The target was a group II intron maturase-specific domain-containing protein from Bacillota.

Target sequence: MDKSKRASERLLESSTRYLEEKLKELSSRKLCQSIKPSLERIKVYARGWLNYYGIVSMKSNMNDVNGWLYHRIRMCIWKQWKRVRTRYRNLMSMGVPKDLAWKAANSRRGYWFTTHTVVMNMAMTKERLINSGFYDLASAYQSVHVNY

Starting minibinder sequence: GEELSEEEREELEAELEELRRRIGVAHRKMTAALAEWRAHNAAVFQRFKESEEEETDEQSDELEDILTDLFLKWARNKEHYNYLKQEYAELAQ

This is the structural model for those sequences.
């Protein structure tokens, strides 16, 4: 039995757990009072983590965590908009048709349900979040792994 | 190389058998974690389907914490399962 492979396996497991716990903290709606500073803190941490651990094969986990993090950030933004009128106006400015935007803004659904809707997919696209400073883990991992 | 010892071949076969056992365990952990996440997610949809009351921020935070922990547990178990499968494939060539 190869002890170095077992040690590497344990390192991967513990290092990904540390990343996930830190990202959960940094993307918490309780601590996320402003999106841009939160996105910057996430970027600084995740980039440093990837530079240290990025040569280890973890593409599947990076893709899964990346998708989860997108939803976390969408929920933070939805909370910051807070009011029905603000949510309505912002959804329309992001290309959501008037009737769909009004229905979504008046929804009684919780954050988890809301962030998985078609309306949120239309409004808070991956491209928009990246342009606002979202650090895409899948792309960043691929960049570091290609240079490996 | 390829005609080397029967002892080396037996050691390789033992390593493959051990990896196969570990893959089975990892697969069960992964599928159990997914089932747990799916059950909680289904319960969330049922509750929203039946509820007329607006969900409080506290209720949303508690629910999301549970779903997040379950999702990330599944993601870690999935990565471990994939890792072992790759080790097996490389060793078996």
């Amino acid at each position: 039995m190869d002890k170095s492979k077992r040690a590497s396996e344990r390192l991967l497991e513990s290092s990904t757990r540390y990343l996930e716990e830190k990202l959960k903290e940094l993307s918490s709606r309780k601590l996320c009072q402003s999106i841009k500073p939160s996105l910057e803190r996430i970027k600084v941490y995740a980039r440093g983590w990837l530079n240290y651990y990025g040569i280890v094969s973890m593409k599947s986990n990076m893709n899964d965590v990346n998708g989860w993090l997108y939803h976390r950030i969408r929920m933070c933004i939805w909370k910051q908009w807070k009011r029905v009128r603000t949510r309505y106006r912002n959804l329309m400015s992001m290309g959501v048709p008037k009737d769909l935007a009004w229905k979504a803004a008046n929804s009684r659904r919780g954050y988890w349900f809301t962030t998985h809707t078609v309306v949120m997919n239309m409004a808070m696209t991956k491209e928009r979040l990246i342009n606002s400073g979202f650090y895409d883990l899948a792309s960043a991992y691929q960049s570091v792994h290609v240079n490996y | 190389g390829e005609e080397l010892s029967e002892e080396e071949r037996e050691e390789l076969e033992a390593e493959l058998e051990e990896l196969r056992r570990r893959i089975g365990v990892a697969h069960r952990k992964m599928t159990a974690a997914l089932a747990e996440w799916r059950a909680h997610n289904a319960a969330v949809f049922q509750r929203f389907k039946e509820s007329e009351e607006e969900e409080t921020d506290e209720q949303s935070d508690e629910l999301e914490d549970i779903l997040t922990d379950l999702f990330l547990k599944w993601a870690r178990n999935k990565e471990h399962y994939n890792y072992l499968k790759q080790e097996y494939a490389e060793l078996a060539q």

All structures and binding outcomes described here were predicted computationally, and none was measured.

## Mutant 1: Leu63

Changing binder leucine 63 to alanine was predicted to improve binding, and this mutant became the working design. Neither side chain held a steady target contact from this helix 2 position, so the benefit may have been indirect. Binder Phe48 and Ser60 gained contacts with target Trp112, as did binder Lys49 with target Phe113, while packing against target Arg109 and a salt bridge to target Arg29 were lost.

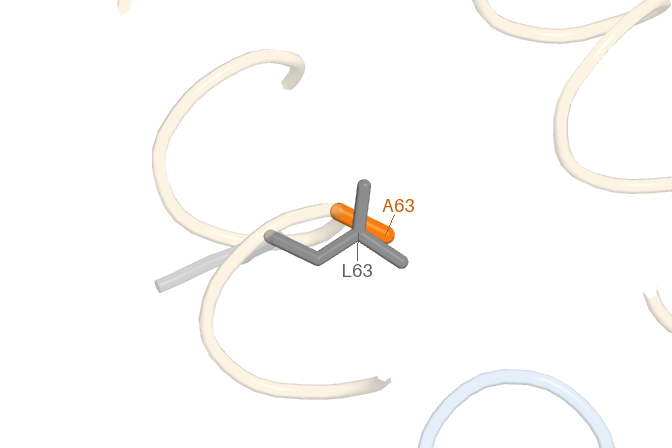
Leucine 63 (gray) to alanine (orange), with no target residue (blue in other close-ups) near enough to be drawn. In every panel, a dashed line is a polar contact in that particular model; the text follows the consensus of the predictions, so the two can differ.

## Mutant 2: Glu79

Glutamate 79 to phenylalanine, in helix 2, ranked better and was carried forward. The glutamate had hydrogen-bonded to target Thr16 and rested against Thr16 and Asn61, whereas the ring lay against target Leu12, Met58 and Asn61. Covering this partly nonpolar patch probably outweighed the lost hydrogen bond.

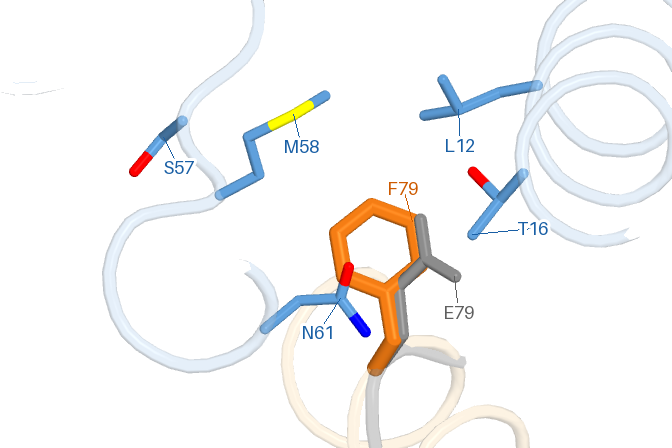
Glutamate 79 to phenylalanine, with target Leu12, Thr16, Met58 and Asn61.

## Mutant 3: Tyr83

Tyrosine 83 to histidine left the ranking about level and was not kept. The smaller helix 2 ring still met target Glu9 but no longer reached Leu12, suggesting that the latter contact was dispensable.

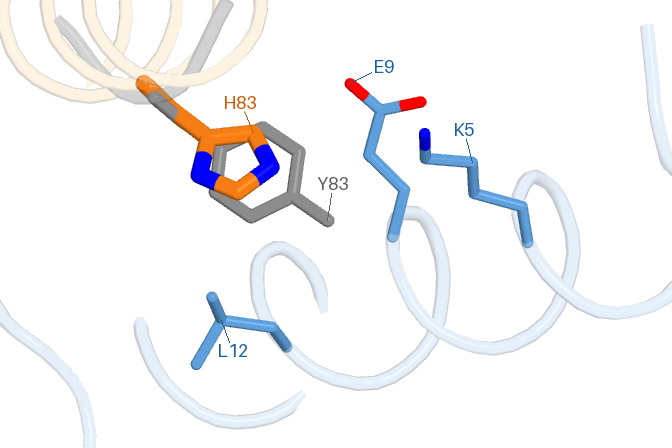
Tyrosine 83 to histidine, beside target Lys5, Glu9 and Leu12.

## Mutant 4: Glu55

In the binder's loop, glutamate 55 to isoleucine gave a comparable predicted binder, and the glutamate stayed. Both residues formed a backbone-to-backbone hydrogen bond with target Arg108 and touched Arg109; isoleucine also met Gly110. An attachment through the main chain could explain why such different side chains were tolerated.

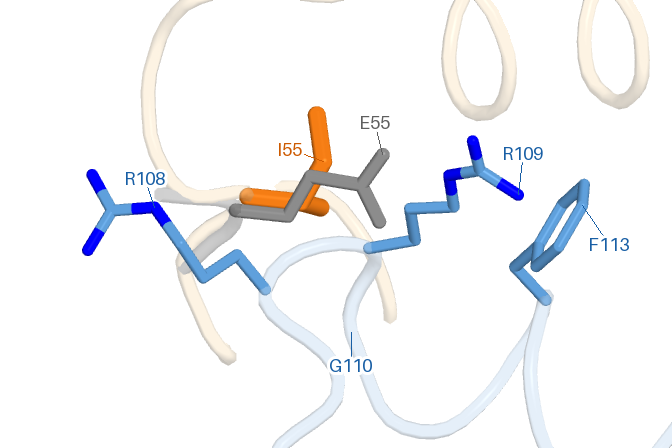
Glutamate 55 to isoleucine, with target Arg108, Arg109, Gly110 and Phe113.

## Mutant 5: Arg22

Arginine 22 to tryptophan made little difference to predicted binding and was set aside. From helix 1, the arginine had formed a salt bridge with target Glu9 while lying against the like-charged Arg6. Tryptophan made no lasting contact, so the loss of an attraction and a repulsion may have balanced out.

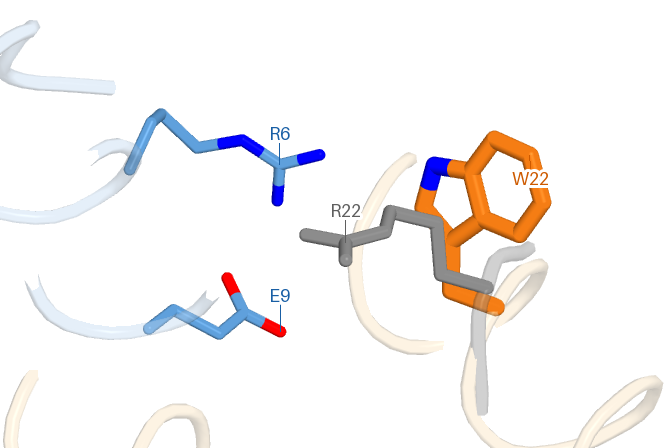
Arginine 22 to tryptophan, near target Arg6 and Glu9.

## Mutant 6: Asp69

With aspartate 69 changed to asparagine, the mutant ranked alongside the working design and did not replace it. A salt bridge from helix 2 to target Lys24 became a hydrogen bond, and the neutral partner apparently served about as well.

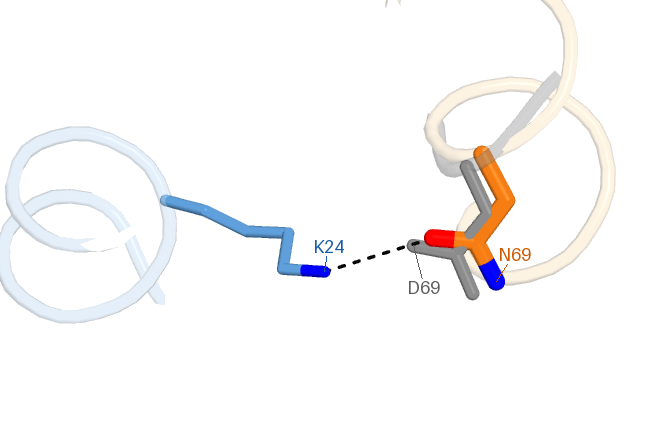
Aspartate 69 to asparagine, next to target Lys24.

## Mutant 7: Arg28

Arginine 28 to glutamate had no appreciable effect on the ranking and was dropped. Neither residue engaged the target steadily from this helix 1 site, which probably explained the indifference to charge reversal.

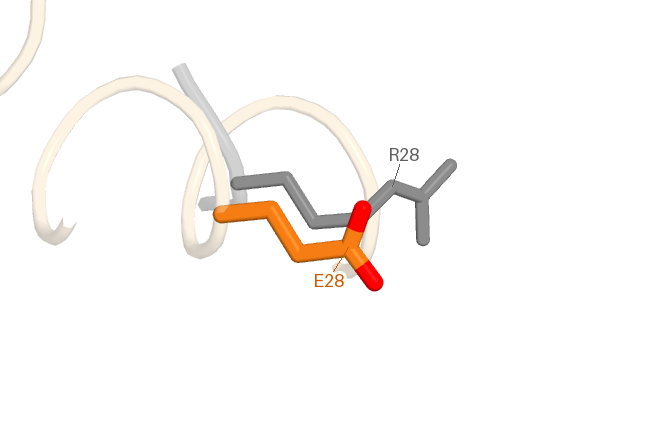
Arginine 28 to glutamate, with no target residue close enough to show.

## Mutant 8: Thr68

Threonine 68 to lysine produced a far poorer predicted binder and was rejected. The threonine, in helix 2, had fitted against target Lys24 and Trp68 and hydrogen-bonded to that tryptophan. The mutant could not be placed reliably on the target, so its contacts were unknown. A long, positive side chain may have been both crowded and repelled near target Lys24 and Arg72.

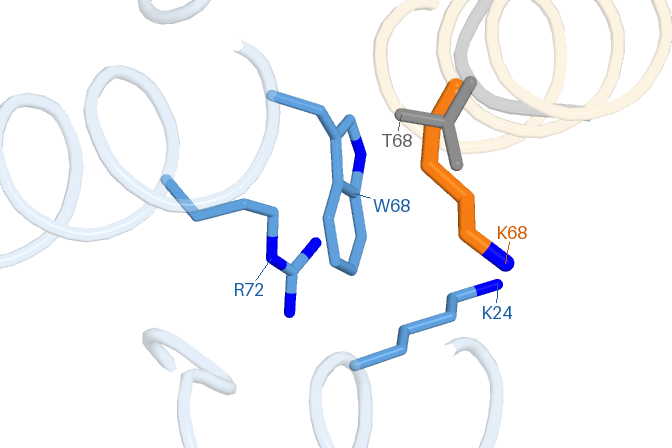
Threonine 68 to lysine, with target Lys24, Trp68 and Arg72.

## Mutant 9: Ala75

Alanine 75 to glutamine ranked about the same, so alanine remained in helix 2. Where alanine had only grazed target Glu20 and Asn61, glutamine hydrogen-bonded to target Asp64 and lay against Asp64 and Val65. The cost of ordering and desolvating a flexible polar side chain may have offset these additions.

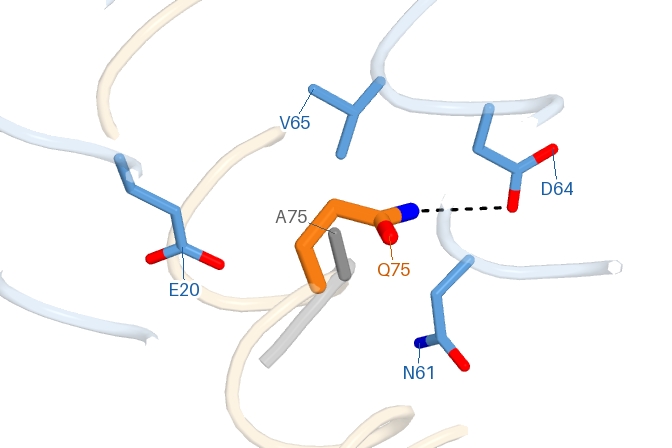
Alanine 75 to glutamine, among target Glu20, Asn61, Asp64 and Val65.

## Mutant 10: Leu84

Predicted binding was essentially unchanged by leucine 84 to valine, which was not adopted. Both side chains merely brushed target Glu9 from helix 2, leaving little interaction to lose.

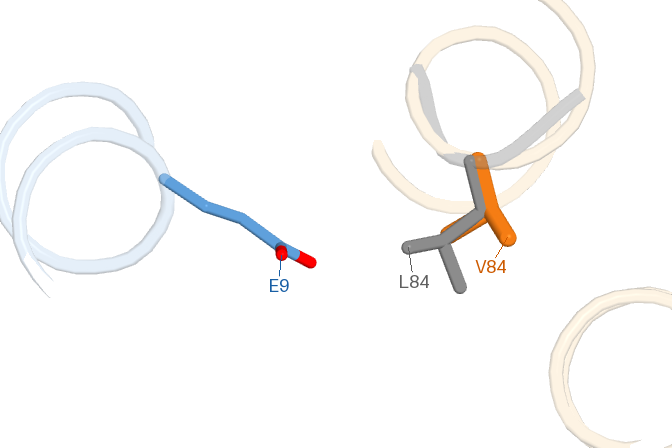
Leucine 84 to valine, near target Glu9.

## Mutant 11: Glu15

Glutamate 15 to arginine, in helix 1, ranked neither better nor worse and was left out. A marginal contact with target Asp2 became a salt bridge, but an ion pair at the target's presumably mobile N-terminus may have been worth little.

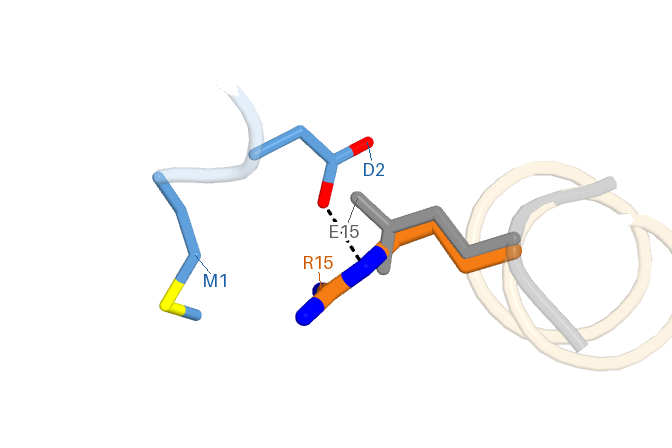
Glutamate 15 to arginine, beside target Met1 and Asp2.

## Mutant 12: Leu72

Leucine 72 to tryptophan gave a better predicted binder and entered the working design. From helix 2, leucine had contacted target Glu20 and Trp68. The larger indole kept both and extended to target Leu19, Lys24 and Val65, while neighboring binder Phe71 also reached Val65. Fuller coverage of this hydrophobic surface was the likely benefit, even though binder Asp69 now sat near the like charge of target Glu20.

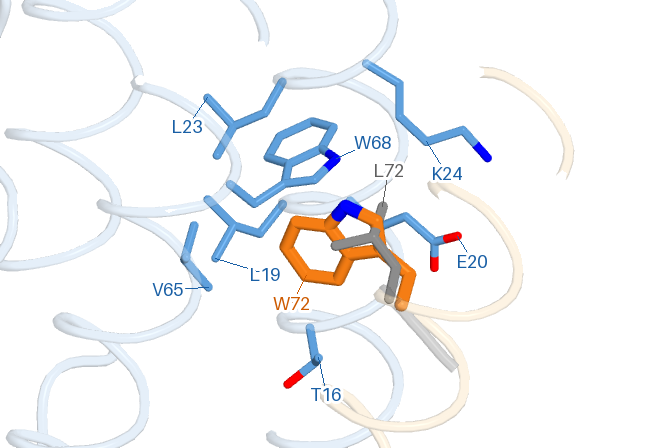
Leucine 72 to tryptophan, with target Leu19, Glu20, Lys24, Val65 and Trp68.

## Mutant 13: Phe48

Phenylalanine 48 to asparagine, in helix 1, roughly matched the working design and was not retained. Asparagine gave up the ring's contact with target Trp112 but still touched Phe113 and kept its own backbone hydrogen bond to target Arg109. A new hydrogen bond to the backbone of target Gly110 may have compensated.

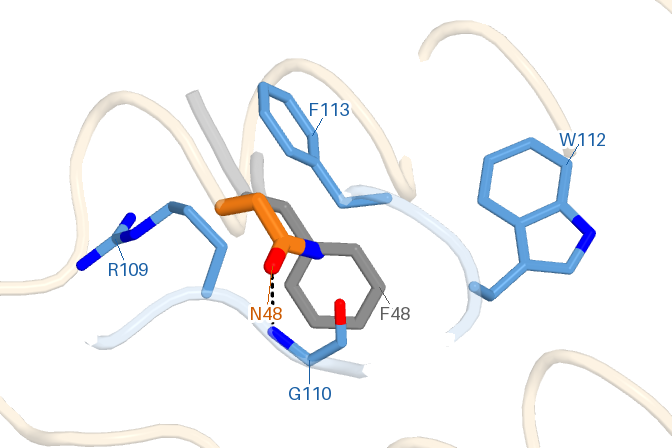
Phenylalanine 48 to asparagine, with target Arg109, Gly110, Trp112 and Phe113.

## Mutant 14: Ser60

Serine 60 to valine was predicted to impair binding and was discarded. Early in helix 2, the serine had hydrogen-bonded to the backbone of target Tyr111 and Trp112. Valine touched both residues but, lacking a hydroxyl, made neither bond. Binder Glu52 and Glu55 also lost their backbone hydrogen bonds to target Arg108, suggesting that the serine helped seat the adjoining loop.

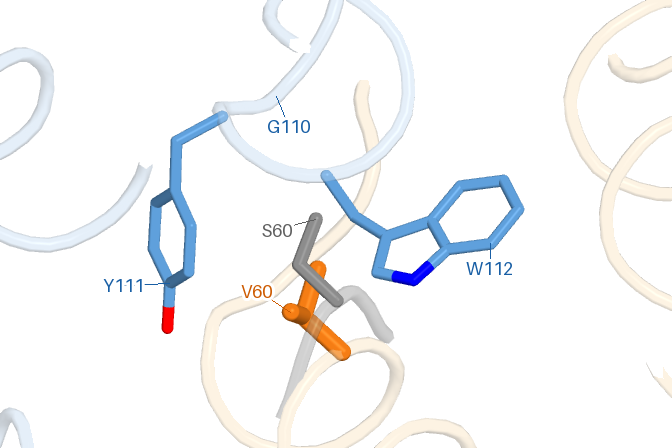
Serine 60 to valine, against target Gly110, Tyr111 and Trp112.

## Mutant 15: Lys49

The ranking held steady with lysine 49 to glutamate, so helix 1 kept its lysine. Contact with target Phe113 survived, but the residue's backbone hydrogen bond to target Arg109 did not. A new salt bridge between binder Glu55 and that arginine may have helped make up the difference.

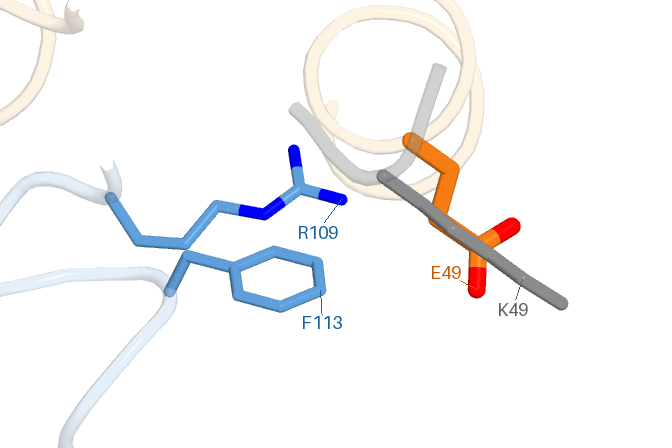
Lysine 49 to glutamate, near target Arg109 and Phe113.

## Mutant 16: Phe79

Phenylalanine 79 to arginine ranked worse and was not carried forward. In the working design, the ring lay against target Thr16, Met58, Asn61 and Met62. Arginine touched target Leu12, Met58 and Asn61 and hydrogen-bonded to Ser15 and Thr16, but lost Met62. As with the original glutamate, a charged side chain seemed less suited to this patch than an aromatic one, despite its hydrogen bonds.

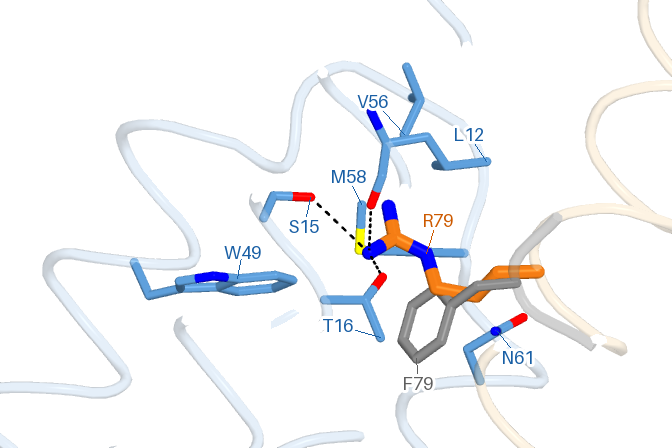
Phenylalanine 79 to arginine, with target Leu12, Ser15, Thr16, Met58 and Asn61.

## Mutant 17: Ser51

Serine 51 to threonine yielded an equivalent predicted binder, and the working design stood. This loop residue lost its backbone hydrogen bond to target Arg109 and only skimmed that residue. Binder Glu55 gained a salt bridge to the same arginine, suggesting that the loop could trade one contact for another.

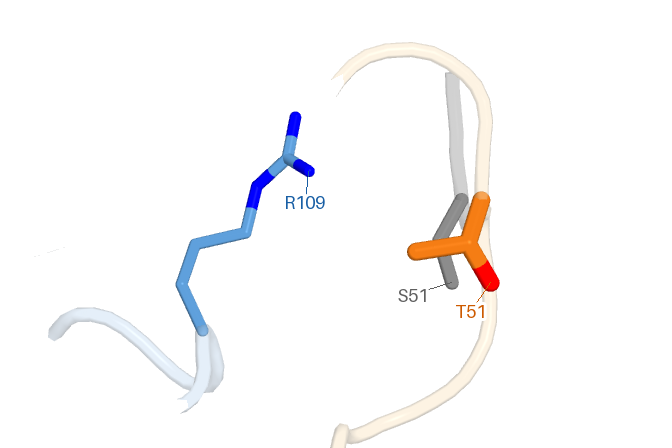
Serine 51 to threonine, beside target Arg109.

## Final design

The best design combined three substitutions: leucine 63 to alanine, leucine 72 to tryptophan and glutamate 79 to phenylalanine. It ranked far better than the start, and its interface was predicted with confidence.

Final sequence: GEELSEEEREELEAELEELRRRIGVAHRKMTAALAEWRAHNAAVFQRFKESEEEETDEQSDEAEDILTDLFWKWARNKFHYNYLKQEYAELAQ

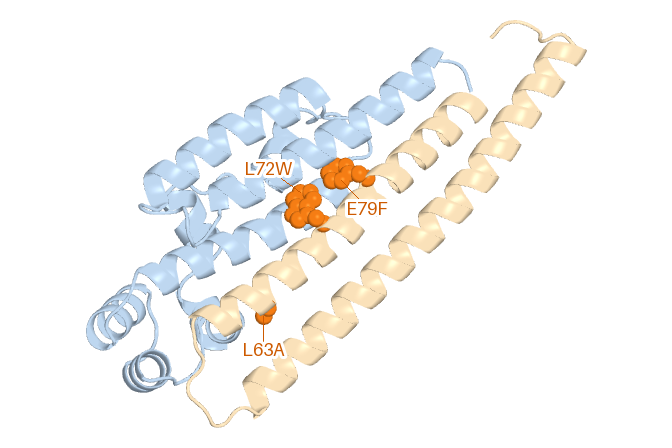
The final complex, with the target pale blue, the binder pale orange and the substituted side chains as orange spheres.

## What the predictions favored

The predictions favored large aromatic side chains where binder helix 2 crossed nonpolar parts of the target's helices: tryptophan at 72, against target Leu19, Val65 and Trp68, and phenylalanine at 79, against target Met58 and Met62. Small hydroxyl-bearing residues were preferred at two other binder sites: serine at 60, bonded to the target backbone at Tyr111 and Trp112, and threonine at 68, bonded to target Trp68 and Arg72. Alanine was favored over leucine at 63, although no direct contact explained why.

Around these positions, binder helix 1 covered target Trp112 and Phe113, and the binder loop held target Arg108 to Gly110 largely through backbone hydrogen bonds. Substitutions at binder positions 48, 49, 51 and 55 were tolerated without gain. Binder Glu64 and Phe71 also lay well within the interface but were not varied.

The predictions argued against lysine at 68 above all, and also against valine at 60 and either glutamate or arginine at 79. Adding or removing a peripheral salt bridge made little difference to predicted binding.